Designing a minibinder against a HAD family hydrolase

An aspartate in a target loop draws hydrogen bonds to both its side chain and its backbone at the site we are examining. The target is a HAD family hydrolase from Chloroflexota, and a 73-residue minibinder meets it mainly through the binder's first helix. All structures and binding effects here are computed, and none is measured in a laboratory.

Target sequence: MENVENIIISYDIDGTVIAGDPPGIITMNMIKRSKELGYIIGSASDRTITDQTQIWERNNIEMDFIVLKHTLPELVNKLKPRQGFHIGDTNMDEYYAKQAGLTFIDIINGDFEAFWESILSKSF

Starting binder: QEIPPDEIESIKAHAKFALENPDFPGTPVPRDGRPSTYKNGDKEYLVRIEKRDGKYYLIIKDGDDEKTVELNQ

Co-folded model of the target and the binder:
């Protein structure tokens, strides 16, 4: 298995993950799979930390980080990942991802299927 | 019930962004001070930026409850 340690995947919730409002296309099984593959996974959302935590606990997902979206630069500064991605659906996701030095994955207008295949194959 | 502190921090970040980026369209808290509905999960707030005596404030309404936050600009 290729080593993806110290690579982060940050998930927005609303408009991105199926549990969001509005719901997005990322399922809980996809998130679990990314953790099983060895990525550092977490959420970065405008929702309160309590709300985000409850979503993950209800779905038996152990997130490595749960943060407010605008604090993504601070998270990256703390974790110092080799590489990272933020998946979201709005211009605010793009803004904070870029400010943090993360690759922004646009779930609405980007080629998400190609990105996800690269995550599953560890080929990015 | 009090507005959660990290809810306030998210709305505040949007308000600061709007003030710092006057040409950015569609910010969640409008720069021009008109009220907007801010939805976050099952909560809705009425939010606006207000200028008072040369300073900017974020006003967050949750029904009859109102929170005023000074924006450092």
């Amino acid at each position: 298995m290729e080593n993806v340690e110290n690579i982060i995947i940050s998930y927005d919730i609303d408009g991105t993950v199926i549990a969001g409002d509005p719901p997005g296309i990322i399922t809980m099984n996809m998130i679990k799979r990314s953790k099983e593959l060895g990525y550092i996974i977490g959420s970065a959302s405008d929702r309160t930390i309590t709300d985000q935590t409850q979503i993950w606990e209800r779905n038996n997902i152990e997130m490595d980080f749960i943060v407010l979206k605008h604090t993504l630069p601070e998270l990256v500064n703390k974790l110092k990942p080799r590489q990272g991605f933020h998946i979201g659906d709005t211009n605010m996701d793009e803004y904070y991802a870029k400010q943090a030095g993360l690759t922004f994955i646009d779930i609405i207008n980007g080629d998400f299927e190609a990105f996800w295949e690269s995550i599953l194959s560890k080929s990015f | 019930q009090e507005i959660p502190p990290d809810e306030i921090e998210s709305i505040k970040a949007h308000a600061k962004f709007a003030l710092e980026n006057p040409d950015f369209p569609g910010t969640p808290v409008p720069r021009d001070g008109r009220p907007s509905t801010y939805k976050n999960g099952d909560k809705e707030y009425l939010v606006r930026i207000e200028k008072r005596d040369g300073k900017y404030y974020l006003i967050i309404k949750d029904g009859d409850d109102e929170k005023t936050v000074e924006l450092n600009q």

That aspartate is the target's Asp46. The site also includes Arg47, Thr48, Ile49, Leu68, His70 and a helix carrying Asn91, Met92, Tyr95 and Tyr96. Every replacement is made in the parent, meaning the best binder so far, and judged against it.

1. What is the expected effect of A13D, which replaces a first-helix alanine resting against the target's His70? It is expected to diminish binding greatly. No reliable bound arrangement emerges, so we can only infer that a larger, charged side chain fits this spot poorly.

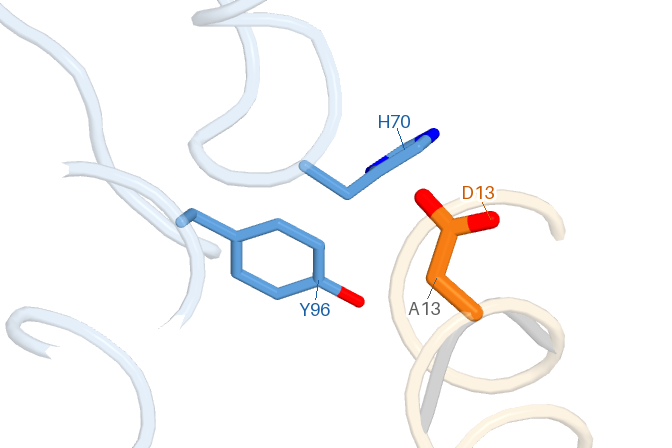
A13D overlaid on the parent's pose, with the old side chain gray, the new one orange, and target residues His70 and Tyr96 blue. These views use one predicted model apiece and draw its polar contacts as dashes; the description keeps to bonds found in a majority of the models.

2. In the same helix, Asp6 touches the target's Thr48 and Leu68 and hydrogen-bonds to its Ile49 backbone, while Phe17 lies against its Met92 and Tyr95. What happens if we introduce D6M/F17Y? Predicted binding decreases sharply. The binder cannot be placed with confidence, and either replacement could be responsible.

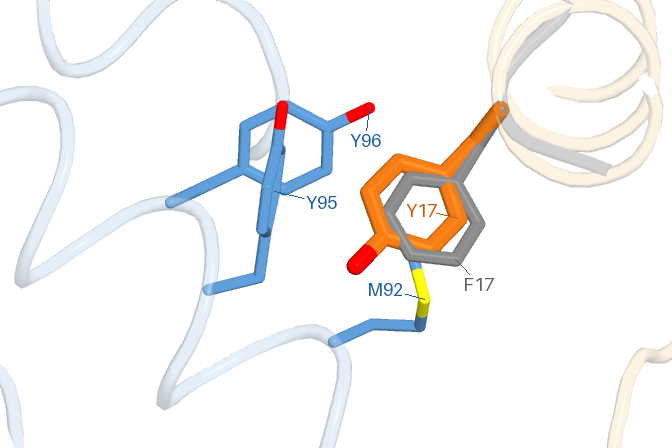
F17Y overlaid on the parent's pose, with target residues Met92, Tyr95 and Tyr96.

3. The binder's helical Glu9 only grazes the target's Leu68 and His70. Is the E9H variant a stronger binder? No, it is predicted to be much weaker, with no dependable pose. Such light contacts do not explain the loss, though the negative charge or glutamate's preference for helices may matter.

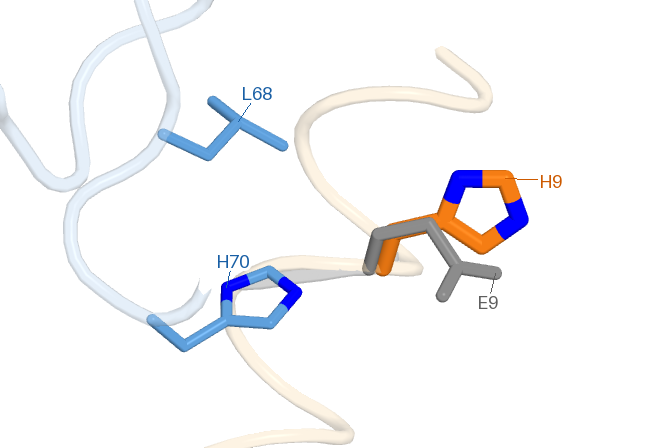
E9H overlaid on the parent's pose, with target residues Leu68 and His70.

4. D6A trims the side chain that meets the target's Thr48, Ile49 and Leu68. Is this a better binder, a worse one, or equivalent? A far worse one, by prediction, and its placement is uncertain. Alanine's methyl group cannot accept a hydrogen bond from the Ile49 backbone, which suggests that this bond anchors the binder's helix.

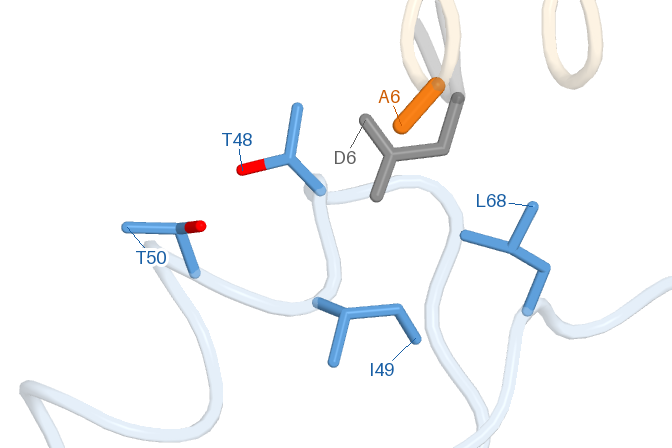
D6A overlaid on the parent's pose, with target residues Thr48, Ile49, Thr50 and Leu68.

5. The binder's Phe17 covers the target's Met92 and Tyr95, and Phe24, in a binder loop, leans on the target's Asn91. Does F17I/F24H help or harm? It harms predicted binding severely, leaving no credible complex. Branched isoleucine may be a poor substitute for a flat ring, but we cannot separate its effect from the histidine's.

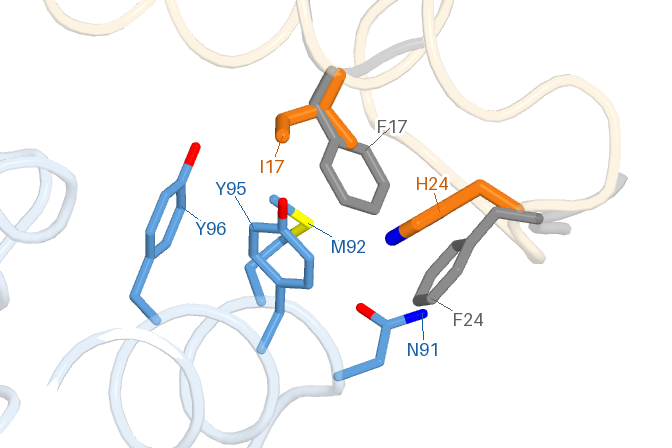
F17I/F24H overlaid on the parent's pose, with target residues Asn91, Met92, Tyr95 and Tyr96.

6. E7K/F24R replaces a helix glutamate touching the target's Thr48, along with the ring beside its Asn91. Is the variant tighter or looser than the parent? Much looser, the prediction says, and no pose is convincing. Both replacements make the binder more positive, which may be unwelcome at a site containing Arg47.

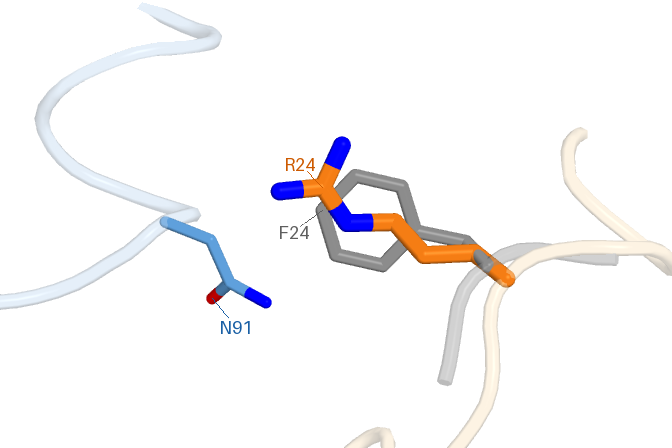
F24R overlaid on the parent's pose, with target residue Asn91.

7. What should we expect from E9D/F17S, given that Glu9 skims the target's Leu68 and His70 and Phe17 presses on its Met92 and Tyr95? We should expect greatly diminished binding. The binder's position is unresolved. Losing the ring's hydrophobic surface is a plausible cause, although the shorter acid could contribute.

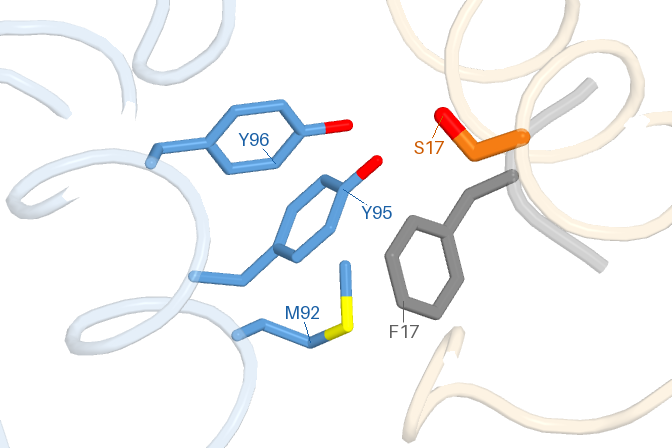
F17S with target residues Met92, Tyr95 and Tyr96.

8. Ser10, in the binder's helix, sits against the target's Asp46 and hydrogen-bonds to its backbone. What happens with S10A? Modelled binding decreases. Alanine only brushes Asp46 and His70, while the binder's Glu9 now settles against the target's Leu68 and His70, hydrogen-bonding to the latter. These gains apparently fail to repay the loss of the hydroxyl.

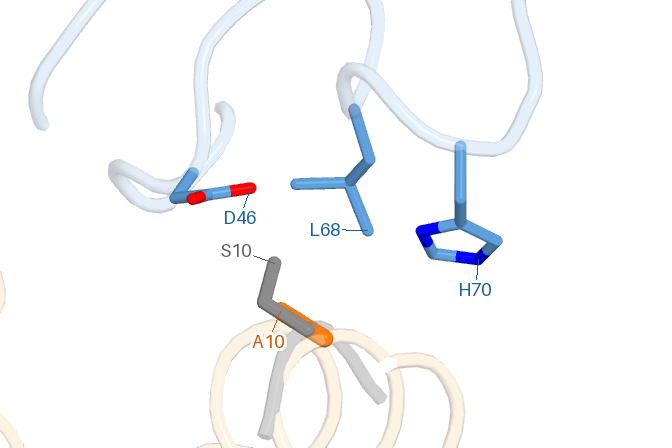
S10A with target residues Asp46, Leu68 and His70.

9. F17Y/F24L changes the rings facing the target's helix, Phe17 at Met92 and Tyr95, and Phe24 at Asn91. Is this variant stronger? No, it is computed to be far weaker, without a trustworthy pose. Both variants containing Tyr17 fare badly, so its hydroxyl may be hard to accommodate, but neither tests it alone.

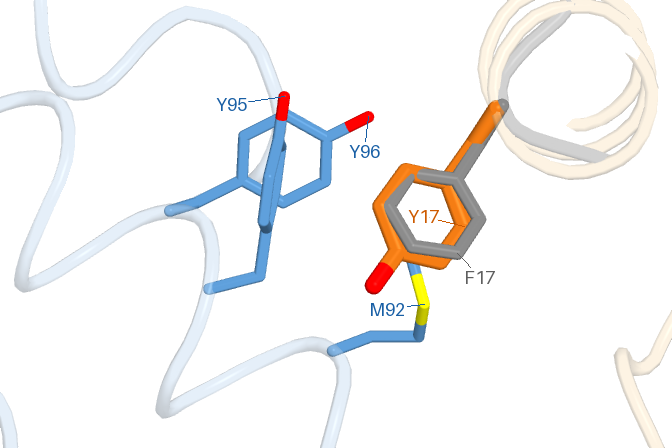
F17Y overlaid on the parent's pose, with target residues Met92, Tyr95 and Tyr96.

10. E9R reverses the charge of the glutamate at the fringe of the target's Leu68 and His70. Better, worse, or equivalent? Far worse in predicted binding, with the placement again in doubt. Since arginine suits helices well, the loss of negative charge looks a likelier link to E9H than helix stability.

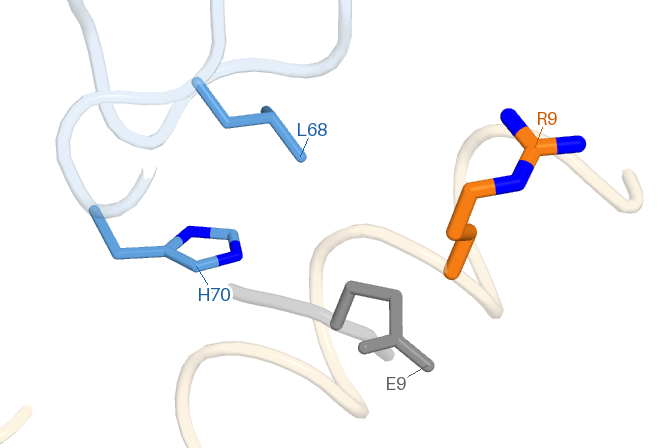
E9R with target residues Leu68 and His70.

11. The binder's helical His14 hydrogen-bonds to the target's Asp46 and nestles against it and Met92. Does H14K help or harm? It harms computed binding. Lysine forms a salt bridge with Asp46 but gives up Met92, and the binder's Pro4 and Glu7 lose touch with the target's Thr48. Histidine's ring probably serves better because it supplies packing as well as a polar bond.

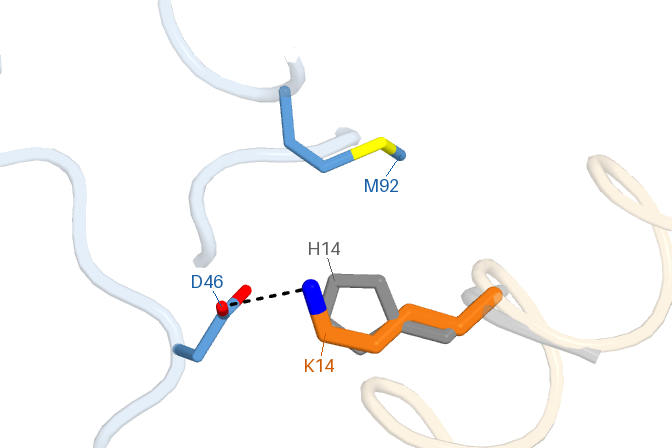
H14K with target residues Asp46 and Met92.

12. Gly26 lies in a binder loop and has no lasting contact with the target. Is G26N tighter or looser than the parent? Tighter, by prediction, and it becomes the new parent. Asn26 has no lasting contact either, so the interface offers no explanation. Replacing a flexible glycine may steady the loop.

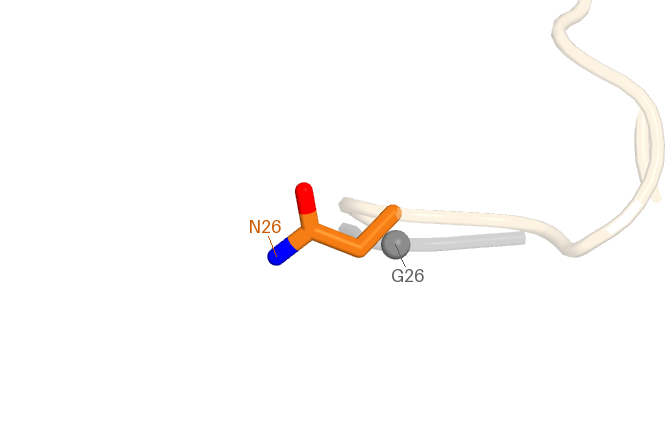
G26N, with no target residue near enough to draw.

13. What is the expected effect of F24E, which puts an acid in place of the loop ring resting on the target's Asn91? It is expected to enhance binding, and we carry it forward with G26N. Glu24 hydrogen-bonds to Asn91, as does the backbone of the binder's Asn26, and Phe17 now reaches Asn91 too. The binder's Pro4 and Pro28 let go of the target's Thr48 and Met92, respectively. The Asn91 amide seems better served by a carboxylate than by a nonpolar ring.

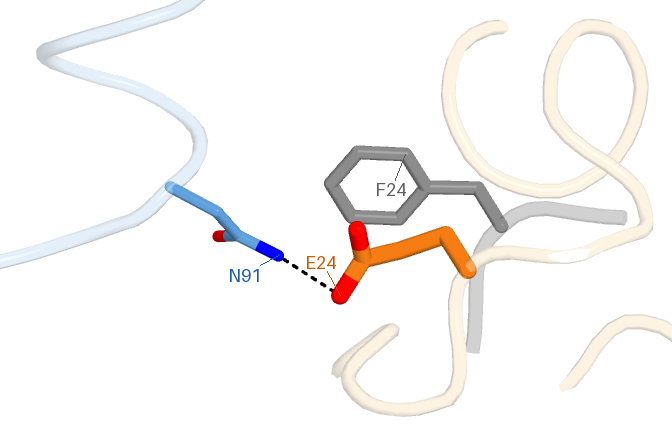
F24E with target residue Asn91.

14. Asp6 still holds the target's Ile49 backbone and touches its Thr48 and Leu68. What happens if we introduce D6M alone? Predicted binding decreases steeply. The binder adopts a different pose, with Met6 against the target's Asp21 and Arg47. As with alanine, the likely lesson is that a nonpolar side chain cannot replace the hydrogen bond that positions the helix.

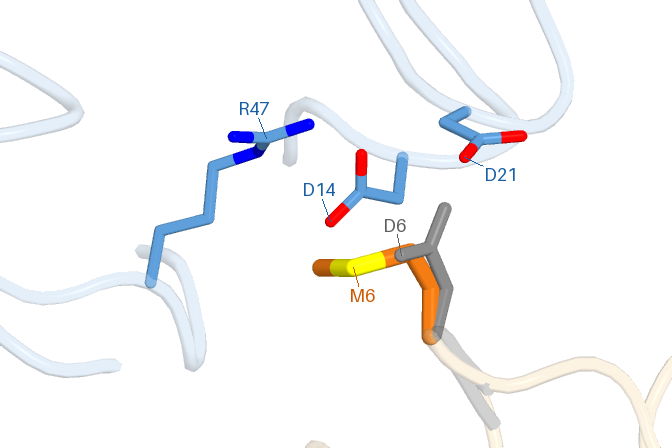
D6M, with the parent overlaid on the new pose, and target residues Asp14, Asp21 and Arg47.

15. The binder's Glu7 lies against the target's Thr48, while Pro25, in the loop, makes no consistent contact. Is E7D/P25K a stronger binder? Yes, it is predicted to be stronger, and both replacements join the parent. Asp7 keeps the negative charge but only grazes the target's Asp46 and Thr48, and Lys25 finds no steady partner. The contacts do not explain the gain, and neither replacement can claim it alone.

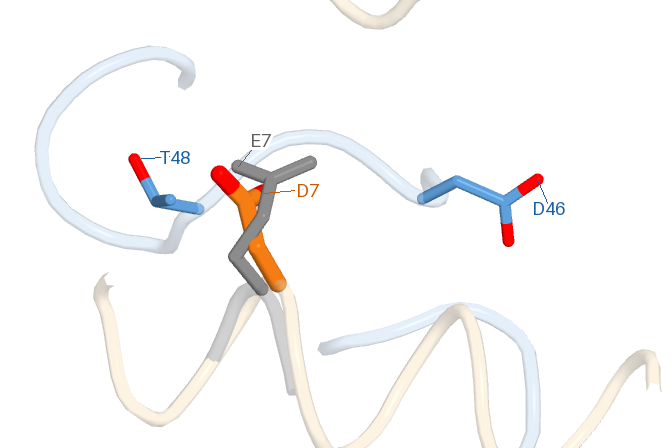
E7D with target residues Asp46 and Thr48.

16. E9V/S10A removes both the acid bordering the target's Leu68 and His70 and the hydroxyl bonded to its Asp46 backbone. Tighter or looser? Far looser, as modelled, so the parent stays. No reliable pose appears. Earlier single replacements at each position were costly, so both may contribute here.

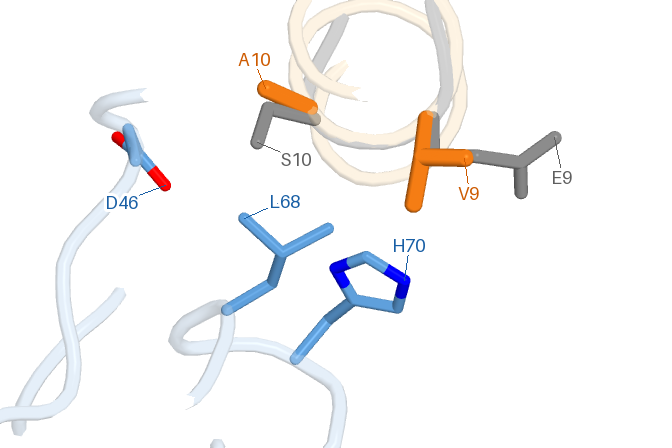
E9V/S10A overlaid on the parent's pose, with target residues Asp46, Leu68 and His70.

The best design overall is E7D/F24E/P25K/G26N. It is predicted to bind far better than the starting binder, and its interface is modelled with confidence.

Final binder: QEIPPDDIESIKAHAKFALENPDEKNTPVPRDGRPSTYKNGDKEYLVRIEKRDGKYYLIIKDGDDEKTVELNQ

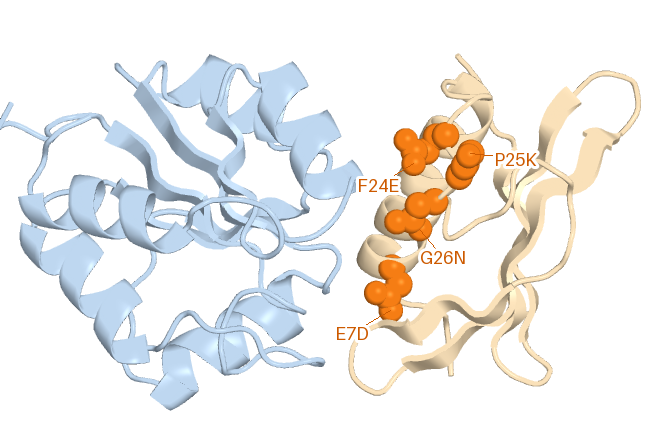
The final complex, with the target pale blue, the binder pale orange, and side chains that differ from the start as orange spheres.

So what does this target want? The predictions favor short polar side chains that reach its backbone: the binder's Asp6 at Ile49, and Ser10 at Asp46. The binder's Asn40, in a strand, also bonds to the Asp46 backbone and touches Arg47, though no trial tests it. Along the binder's helix, they favor small Ala13 against the target's His70, His14 spanning its Asp46 and Met92, and Glu9 despite its light contacts. Phe17 appears well suited to the target's Asn91, Met92 and Tyr95, although it is only ever replaced in pairs. In the binder's loop, they favor hydrogen-bonding Glu24 and Asn26 beside the target's Asn91, while Lys25 is supported only together with Asp7.

The predictions disfavor nonpolar side chains at binder positions 6 and 10, loss of the acid at 9, aspartate at 13 and lysine at 14, even though that lysine forms a salt bridge.